# Mutations in a nanobody against TnpV

The target was the TnpV protein from Enterococcus casseliflavus.

Target sequence: MKKQSEENMKEKNLSSDLFNDQVLTEYGIMAAEYLQANNPMTFEMKLMQGELMDYLLKKEAWAIEMEIETFKKLKKEVKEPTTINILESEQHNKNLLSQAKEITQEILLNSLPTRPMNLNQDPFST

Starting nanobody, numbered sequentially along the chain: QVQLQESGGGLVQPGGSLRLSCAASGRSISGDKMSWFRQAPGKEREFVAVAIGPNQIQFYADSVQGRFTVSRDDAKNTVYLQMNSLKPEDTAVYYCAINDDSRSSPLFQYWGQGTQVTVSS

The two are predicted to dock like this:
């Protein structure tokens, strides 16, 4: 196990030194990991061209905006039960936020430049 | 397993309207998340609209809000995208997709092959 140093040095250098005032958060990290796993050539090309971090920051900003707007719509359209206490109200809002995050994650990941969509049909479903 | 087939694309003048259809076969899709995406030449796929859950809560990209409407006909197992007030920037191949929640995956597992929409003056 002692040899995670390459990933640790890469993560430390990229997040702290190159982007001191702009650090990726959950959506940006998620996009990076998914793109690297599912289209490593595009990931490496963007990295070598010095475009990767700017690209991920734009995707993250878009995803954060989408989550906020989705949560607002869910709160407007999903009726809260009329007789609930503070704990039930907090759980209701937590459930709606979780739904907004799930929707945002799905759309974010499906918007990345991965393999052609027609090849995503599932002839070999697990 | 689900097969999706889009139709209804074509050439239309700016300000015109089109209705896209996404016919599903294999099983009922009434419980799935349904989404429309589009992709213009040289651009990445762009989210257009999503319909969520049994209450059909709908969310749209800002660029199409107020102009596009998602609807469903459960008897035909078909989802529609009504596109009004079309603009040249709406030119793209439009894809429908579904997420089968039973797979516990953040991906839309089933996609159609797409239908071309061209808005040209």
């Amino acid at each position: 196990m002692k040899k995670q140093s390459e990933e640790n040095m890469k993560e430390k250098n990229l997040s702290s030194d190159l982007f001191n005032d702009q650090v990726l958060t959950e959506y940006g990290i998620m996009a990076a990991e998914y793109l690297q796993a599912n289209n490593p050539m595009t990931f490496e090309m963007k990295l070598m061209q010095g475009e990767l971090m700017d690209y991920l920051l734009k995707k993250e900003a878009w995803a954060i905006e989408m989550e906020i707007e989705t949560f607002k719509k869910l709160k407007k359209e999903v009726k809260e039960p009329t007789t609930i206490n503070i704990l039930e109200s907090e759980q209701h809002n937590k459930n709606l936020l979780s739904q907004a995050k799930e929707i945002t994650q799905e759309i974010l990941l499906n918007s990345l430049p991965t393999r052609p969509m027609n090849l995503n049909q599932d002839p070999f479903s697990t | 397993q689900v097969q999706l087939q889009e139709s209804g694309g074509g050439l239309v003048q700016p300000g015109g309207s089109l209705r896209l259809s996404c016919a599903a076969s294999g099983r009922s899709i009434s419980g799935d998340k349904m989404s429309w995406f589009r992709q213009a030449p040289g651009k990445e796929r762009e989210f257009v609209a999503v319909a969520i859950g049994p209450n059909q809560i709908q969310f749209y990209a800002d660029s199409v809000q107020g102009r596009f409407t998602v609807s469903r006909d459960d008897a035909k197992n078909t989802v529609y995208l009504q596109m009004n007030s079309l603009k040249p920037e709406d030119t793209a191949v439009y894809y429908c997709a579904i997420n089968d929640d039973s797979r516990s995956s953040p991906l839309f597992q089933y996609w159609g092959q797409g239908t071309q929409v061209t808005v040209s003056s």

Nothing here was measured experimentally; both the structures and the effects on binding are computational predictions.

## Asn99Tyr + Phe108Asn

Predicted affinity for the Asn99Tyr + Phe108Asn variant went down, so the starting design remained the current lead. In the binder's CDR3, Asn99 had hydrogen-bonded to target Glu106, and Phe108 had rested against target Glu106 and Asn110. Tyr99 touched the glutamate without that hydrogen bond, and Asn108 found no lasting partner. Either loss could have been responsible.

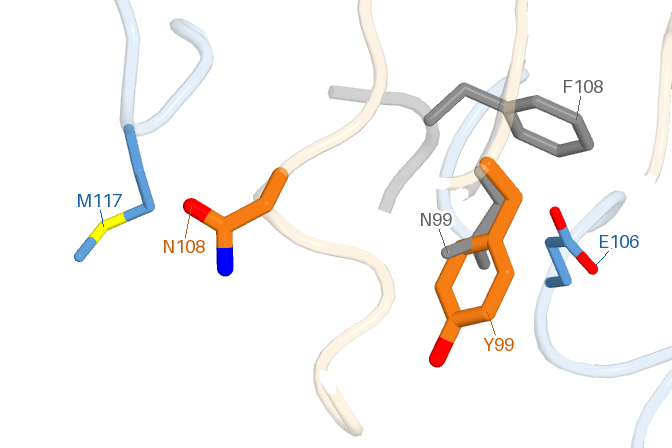
Asn99Tyr + Phe108Asn near target Glu106 and Met117, with the old binder laid onto the new pose, old side chains in gray, new ones in orange and target residues in blue. Throughout, dashed lines are the polar contacts of just the one model drawn; the text goes by what most predictions agree on, which may be fewer bonds.

## Leu107Asp

The Leu107Asp variant looked like a worse binder than the current lead in the predictions. Leu107 in CDR3 had lain against target Tyr34, and the aspartate hydrogen-bonded to that tyrosine instead. Elsewhere, binder Glu44 lost its salt bridge to target Lys59. The new hydrogen bond may not have repaid the lost hydrophobic contact and the cost of stripping water from a carboxylate.

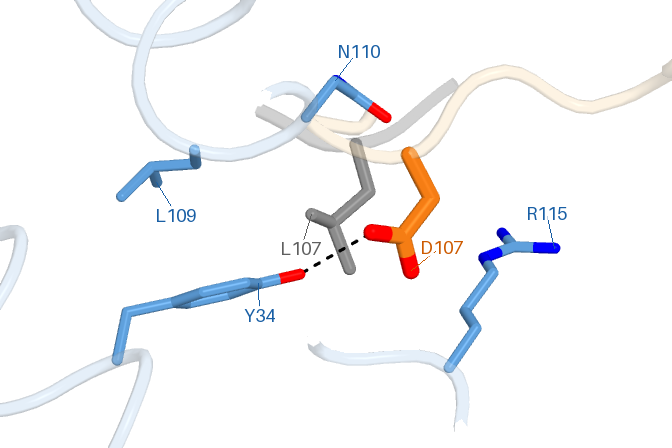
Leu107Asp with target Tyr34, Leu109, Asn110 and Arg115.

## Phe59Gly + Arg103Lys

Carrying Phe59Gly + Arg103Lys, the binder was predicted to interact with the target far more weakly than the current lead. Phe59 in CDR2 had covered Thr70 and Lys73 on a target helix, whereas Arg103 in CDR3 had made no persistent contact. The mutant could not be placed reliably, so its contacts were unknown. Removing the ring was a plausible cause, though neither mutation was tested alone.

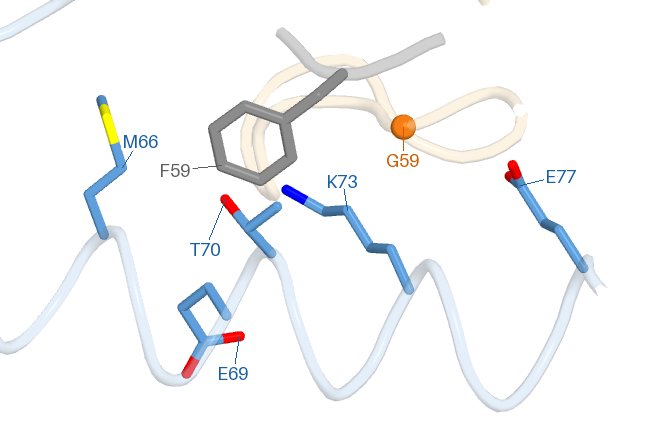
Phe59Gly with target Met66, Glu69, Thr70, Lys73 and Glu77.

## Phe59Tyr + Leu107Met

Phe59Tyr + Leu107Met probably impaired binding, according to the modelling. Tyr59 kept the ring's contacts with target Thr70 and Lys73 and added Ile103. Met107 stayed against target Tyr34, reached Leu109 and made a backbone hydrogen bond to Asn38. However, the binder shifted, breaking the salt bridge from its Lys33 to target Glu106 and separating its Glu44 from target Tyr55. Those losses may have outweighed the local gains.

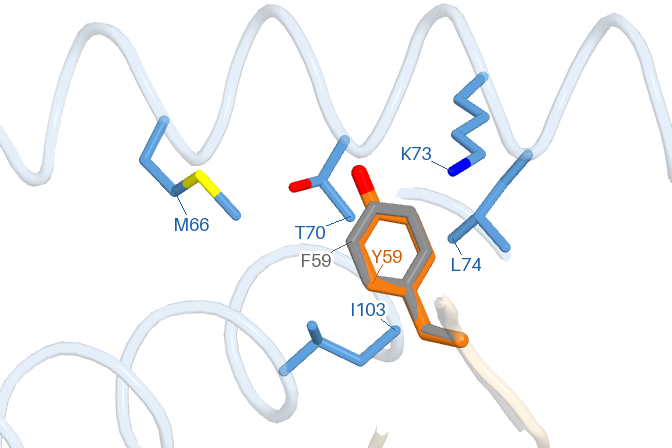
Phe59Tyr near target Thr70, Lys73 and Ile103, with the old binder superimposed on the new pose.

## Ile52Val + Gln58Ala

Predicted affinity for the Ile52Val + Gln58Ala variant went up, and this design became the current lead. Both CDR2 positions kept their roles: Val52 still touched target Ile103, and the hydrogen bond from residue 58 to target Lys73 survived because it used the binder's backbone. Nearby, binder Val50 now met target Ile107, and binder Ile57 reached target Lys73 and Glu77. Smaller side chains may have let CDR2 settle closer, but each mutation's share was unresolved.

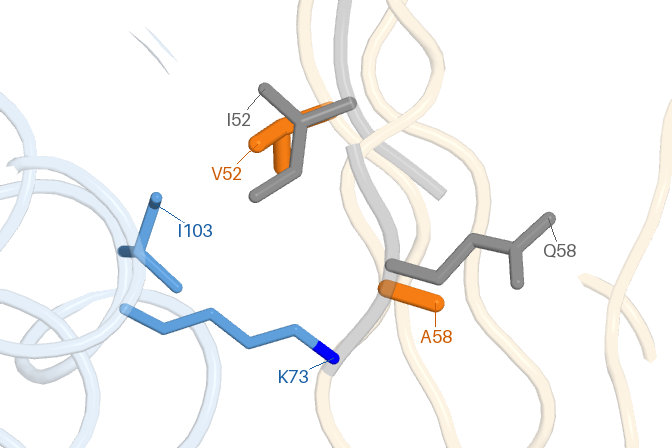
Ile52Val + Gln58Ala with target Lys73 and Ile103.

## Ile57Glu

The Ile57Glu variant looked like a far worse binder than the current lead when modelled. Ile57 had nestled against target Lys73, Leu74 and Glu77. The glutamate gave up that packing and put a negative charge beside Glu77. Repulsion probably compounded the loss of nonpolar contact, and the neighbouring target lysine supplied no salt bridge in return.

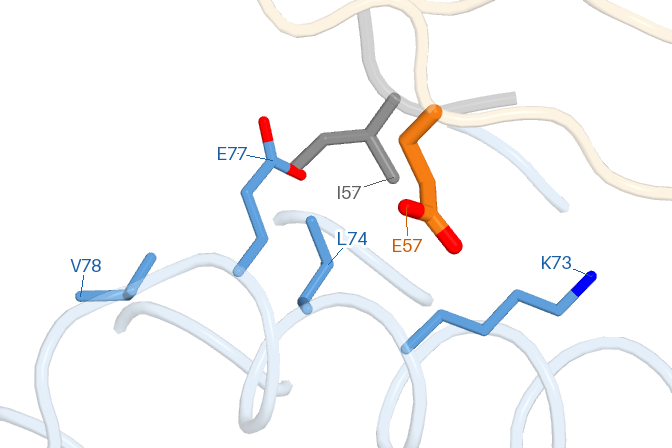
Ile57Glu with target Lys73, Leu74, Glu77 and Val78.

## Arg103Tyr

Carrying Arg103Tyr, the binder formed a stronger predicted interaction than the current lead, and the mutation was carried forward. Arg103 had by now come to lie against Leu119 in a target loop, and Tyr103 did the same. Binder Trp111 also gained a hydrogen bond to the backbone of target Met117. An uncharged side chain plausibly made a better neighbour for the leucine.

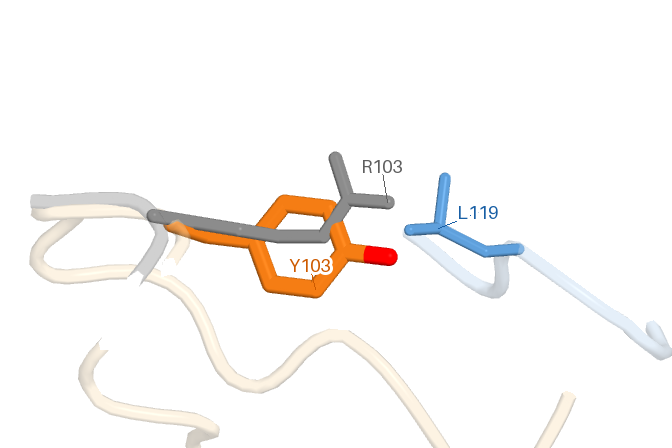
Arg103Tyr beside target Leu119.

## Asn99Lys

Asn99Lys probably improved binding, as computed, and it joined the current lead. Where the asparagine had hydrogen-bonded to target Glu106, the lysine lay against that residue and formed a salt bridge. A positive charge seemed to suit this acidic stretch of helix, even though binder Asp101 now also sat near Glu106.

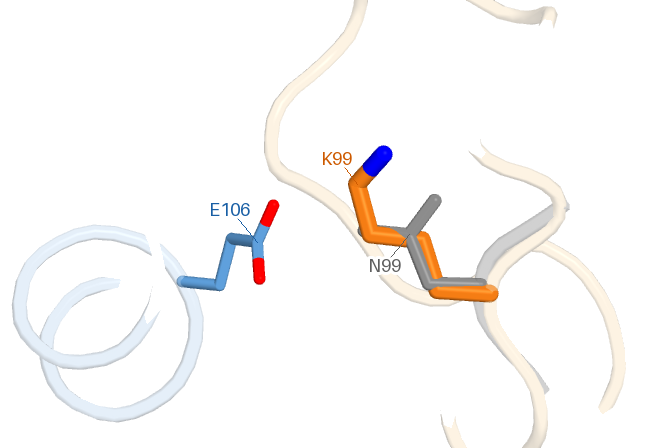
Asn99Lys beside target Glu106.

## Met34Ser + Pro106Tyr

Predicted affinity for the Met34Ser + Pro106Tyr variant stayed about the same, and neither mutation was kept. Binder position 34 had no stable target contact before or after. In CDR3, Tyr106 retained the proline's contacts with target Gln105 and Leu109 and its backbone hydrogen bond to Asn110. It also reached target Met30 and Glu106 and hydrogen-bonded to Gln105. Losses elsewhere, including binder Phe108 against target Glu106, may have offset these additions.

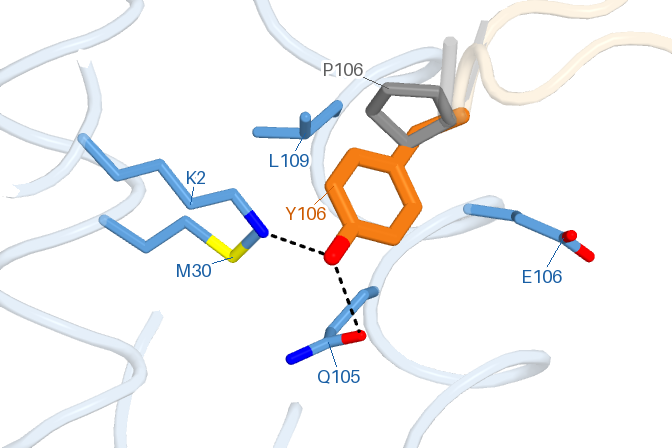
Pro106Tyr with target Met30, Gln105, Glu106 and Leu109.

## Leu107Asp + Tyr110Pro

The Leu107Asp + Tyr110Pro variant looked like a much poorer binder than the current lead in the predictions. Leu107 had pressed against target Tyr34 and Met117, and Tyr110 against target Leu119 and Asn120. Asp107 only grazed the surface, and Pro110 held no consistent contact. The binder moved, and its Lys33 lost the salt bridge to target Glu106. Aspartate had already been unfavorable alone, and proline may have added to the damage by removing a ring and constraining the backbone.

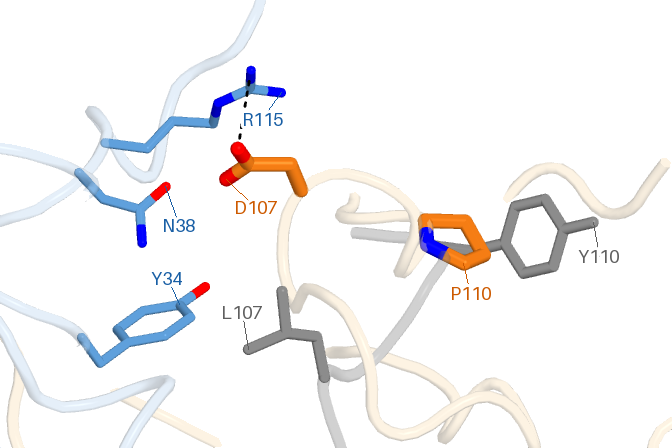
Leu107Asp + Tyr110Pro near target Tyr34, Asn38 and Arg115, with the old binder overlaid on the new pose.

## Lys99Arg

Carrying Lys99Arg, the binder formed a weaker computed interaction than the current lead. Arginine, like lysine, lay against target Glu106 and made a salt bridge with it, so the contacts did not explain the drop. Positive charge alone was apparently not the whole requirement.

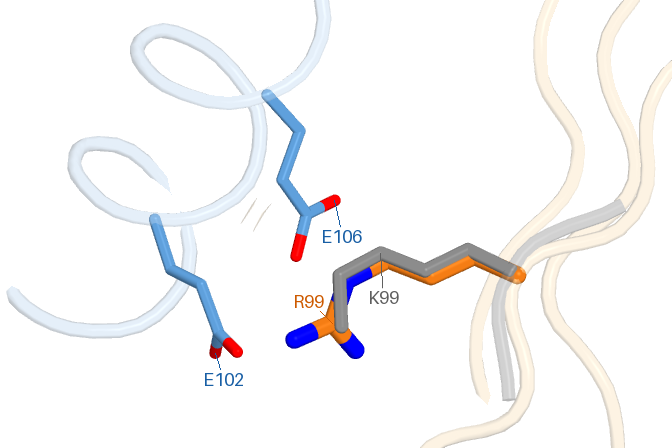
Lys99Arg with target Glu102 and Glu106.

## Ser104Gly + Pro106Tyr

Ser104Gly + Pro106Tyr probably made little difference to modelled binding. Neither serine nor glycine at binder position 104 engaged the target consistently. Tyr106 again extended beyond the proline's footprint to target Met30 and Glu106 and hydrogen-bonded to Gln105, while binder Phe108 again lost touch with target Glu106.

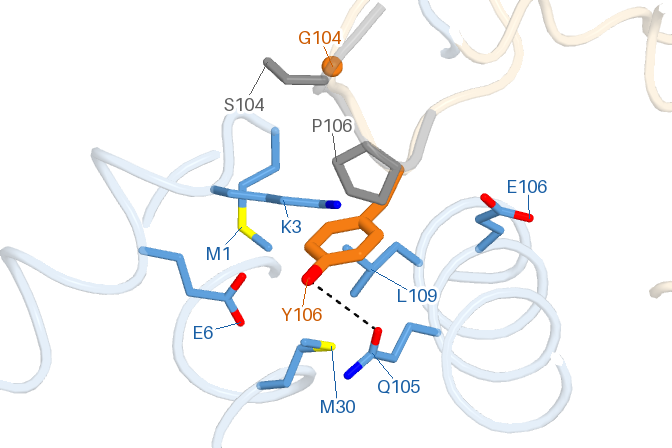
Ser104Gly + Pro106Tyr with target residues including Met30, Gln105, Glu106 and Leu109.

## Pro106Tyr

Predicted affinity for Pro106Tyr alone stayed about level with the current lead. The tyrosine made the same additions at target Met30, Gln105 and Glu106, and binder Phe108 gave up the same contact. This design isolated the mutation, making it unlikely that its earlier partners had masked a benefit.

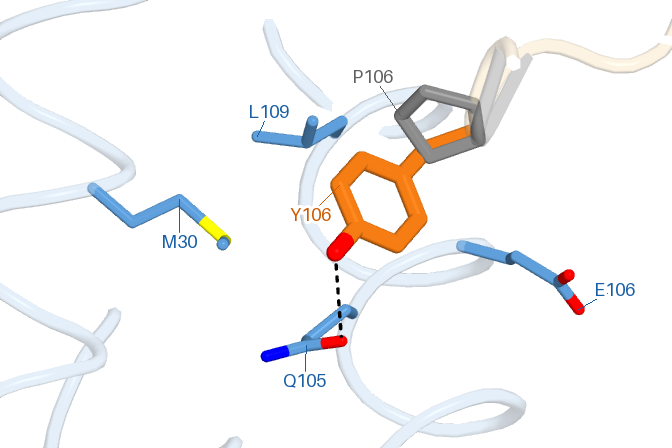
Pro106Tyr among target Met30, Gln105, Glu106 and Leu109.

## Ser28Thr + Pro106Tyr

The Ser28Thr + Pro106Tyr variant looked like neither a better nor a worse binder than the current lead, as modelled. Position 28 in CDR1 had no regular target partner with either side chain, and Tyr106 repeated its wider contacts. This time binder Phe108 stayed against target Glu106, so losing that contact could not by itself explain why tyrosine brought no gain.

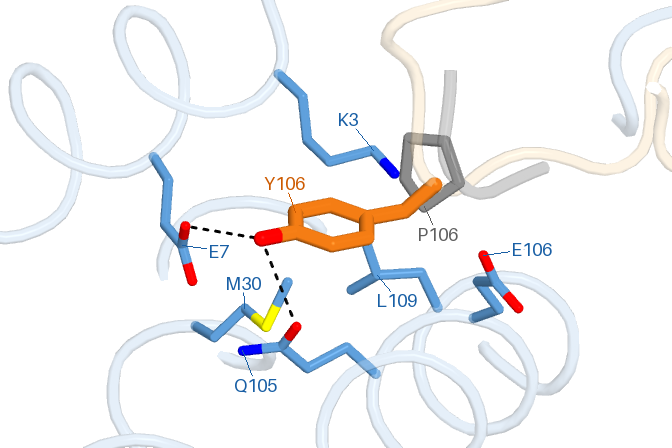
Pro106Tyr with target Lys3, Glu7, Met30, Gln105, Glu106 and Leu109.

## Ile29Val + Pro106Tyr

Carrying Ile29Val + Pro106Tyr, the binder formed a predicted interaction that roughly matched that of the current lead. Neither Ile29 nor Val29 in CDR1 made a lasting contact with the target. Tyr106 once more added target Met30 and Glu106 to the proline's partners, and binder Phe108 left Glu106. The current lead kept its proline.

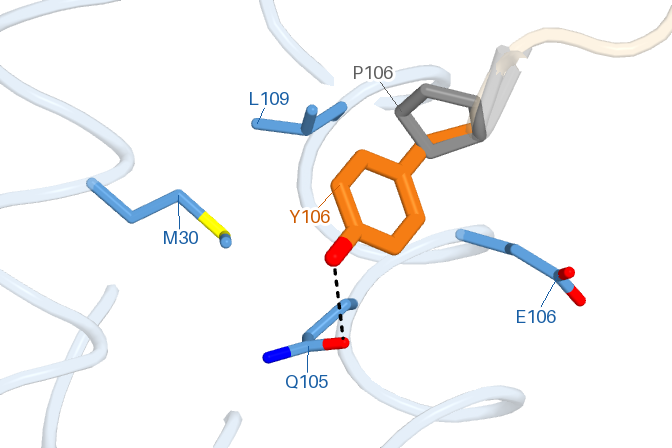
Pro106Tyr alongside target Met30, Gln105, Glu106 and Leu109.

## Tyr103Ile

Tyr103Ile probably left computed binding about unchanged, and the tyrosine was retained. Tyr103 had rested on target Leu119, whereas the isoleucine only brushed it. Close aromatic packing therefore seemed dispensable, and the earlier gain at this position may have owed more to removing arginine than to adding a ring.

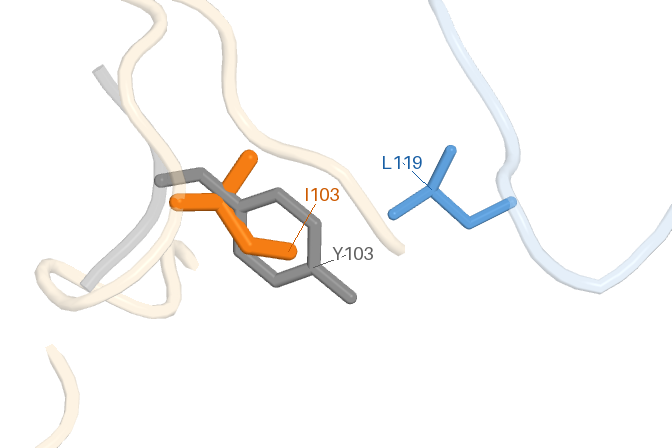
Tyr103Ile beside target Leu119.

## Ile52Val + Gln58Ala + Asn99Lys + Arg103Tyr

The best design overall carried Ile52Val + Gln58Ala + Asn99Lys + Arg103Tyr. It was predicted to bind far better than the starting nanobody, and its interface was modelled with confidence.

Final sequence: QVQLQESGGGLVQPGGSLRLSCAASGRSISGDKMSWFRQAPGKEREFVAVAVGPNQIAFYADSVQGRFTVSRDDAKNTVYLQMNSLKPEDTAVYYCAIKDDSYSSPLFQYWGQGTQVTVSS

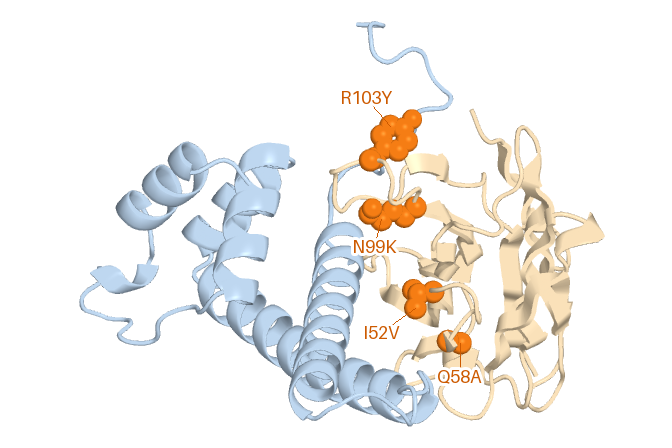
The whole final complex, with the target in pale blue, the binder in pale orange and the side chains that differ from the start as orange spheres.

## What this target wants from a binder

Opposite the acidic helix bearing target Glu102 and Glu106, the predictions favored lysine. Binder Lys33 paired with both glutamates, and Lys99 paired with Glu106 and did better than either asparagine or arginine.

In CDR2 they favored nonpolar side chains: Val50 and Val52 against target Ile107 and Ile103, and Ile57 and Phe59 along the target helix from Thr70 to Glu77. Binder position 58 bonded through its backbone, so alanine sufficed. In CDR3 they favored keeping Leu107 against target Tyr34 and Met117, Phe108 by target Asn110, and Tyr110 by target Leu119, with an uncharged tyrosine or isoleucine at binder position 103. The framework also contributed through Phe37, Glu44, Arg45, Phe47 and Trp111, although these were never varied.

The predictions argued against acidic residues at binder positions 57 and 107. Designs that removed the rings at binder positions 59, 108 or 110 also fared worse, though each carried a second mutation. Extra contacts were an unreliable guide: tyrosine at binder position 106 touched more of the target without raising predicted affinity, and Phe59Tyr + Leu107Met added contacts but shifted the binder and lowered it.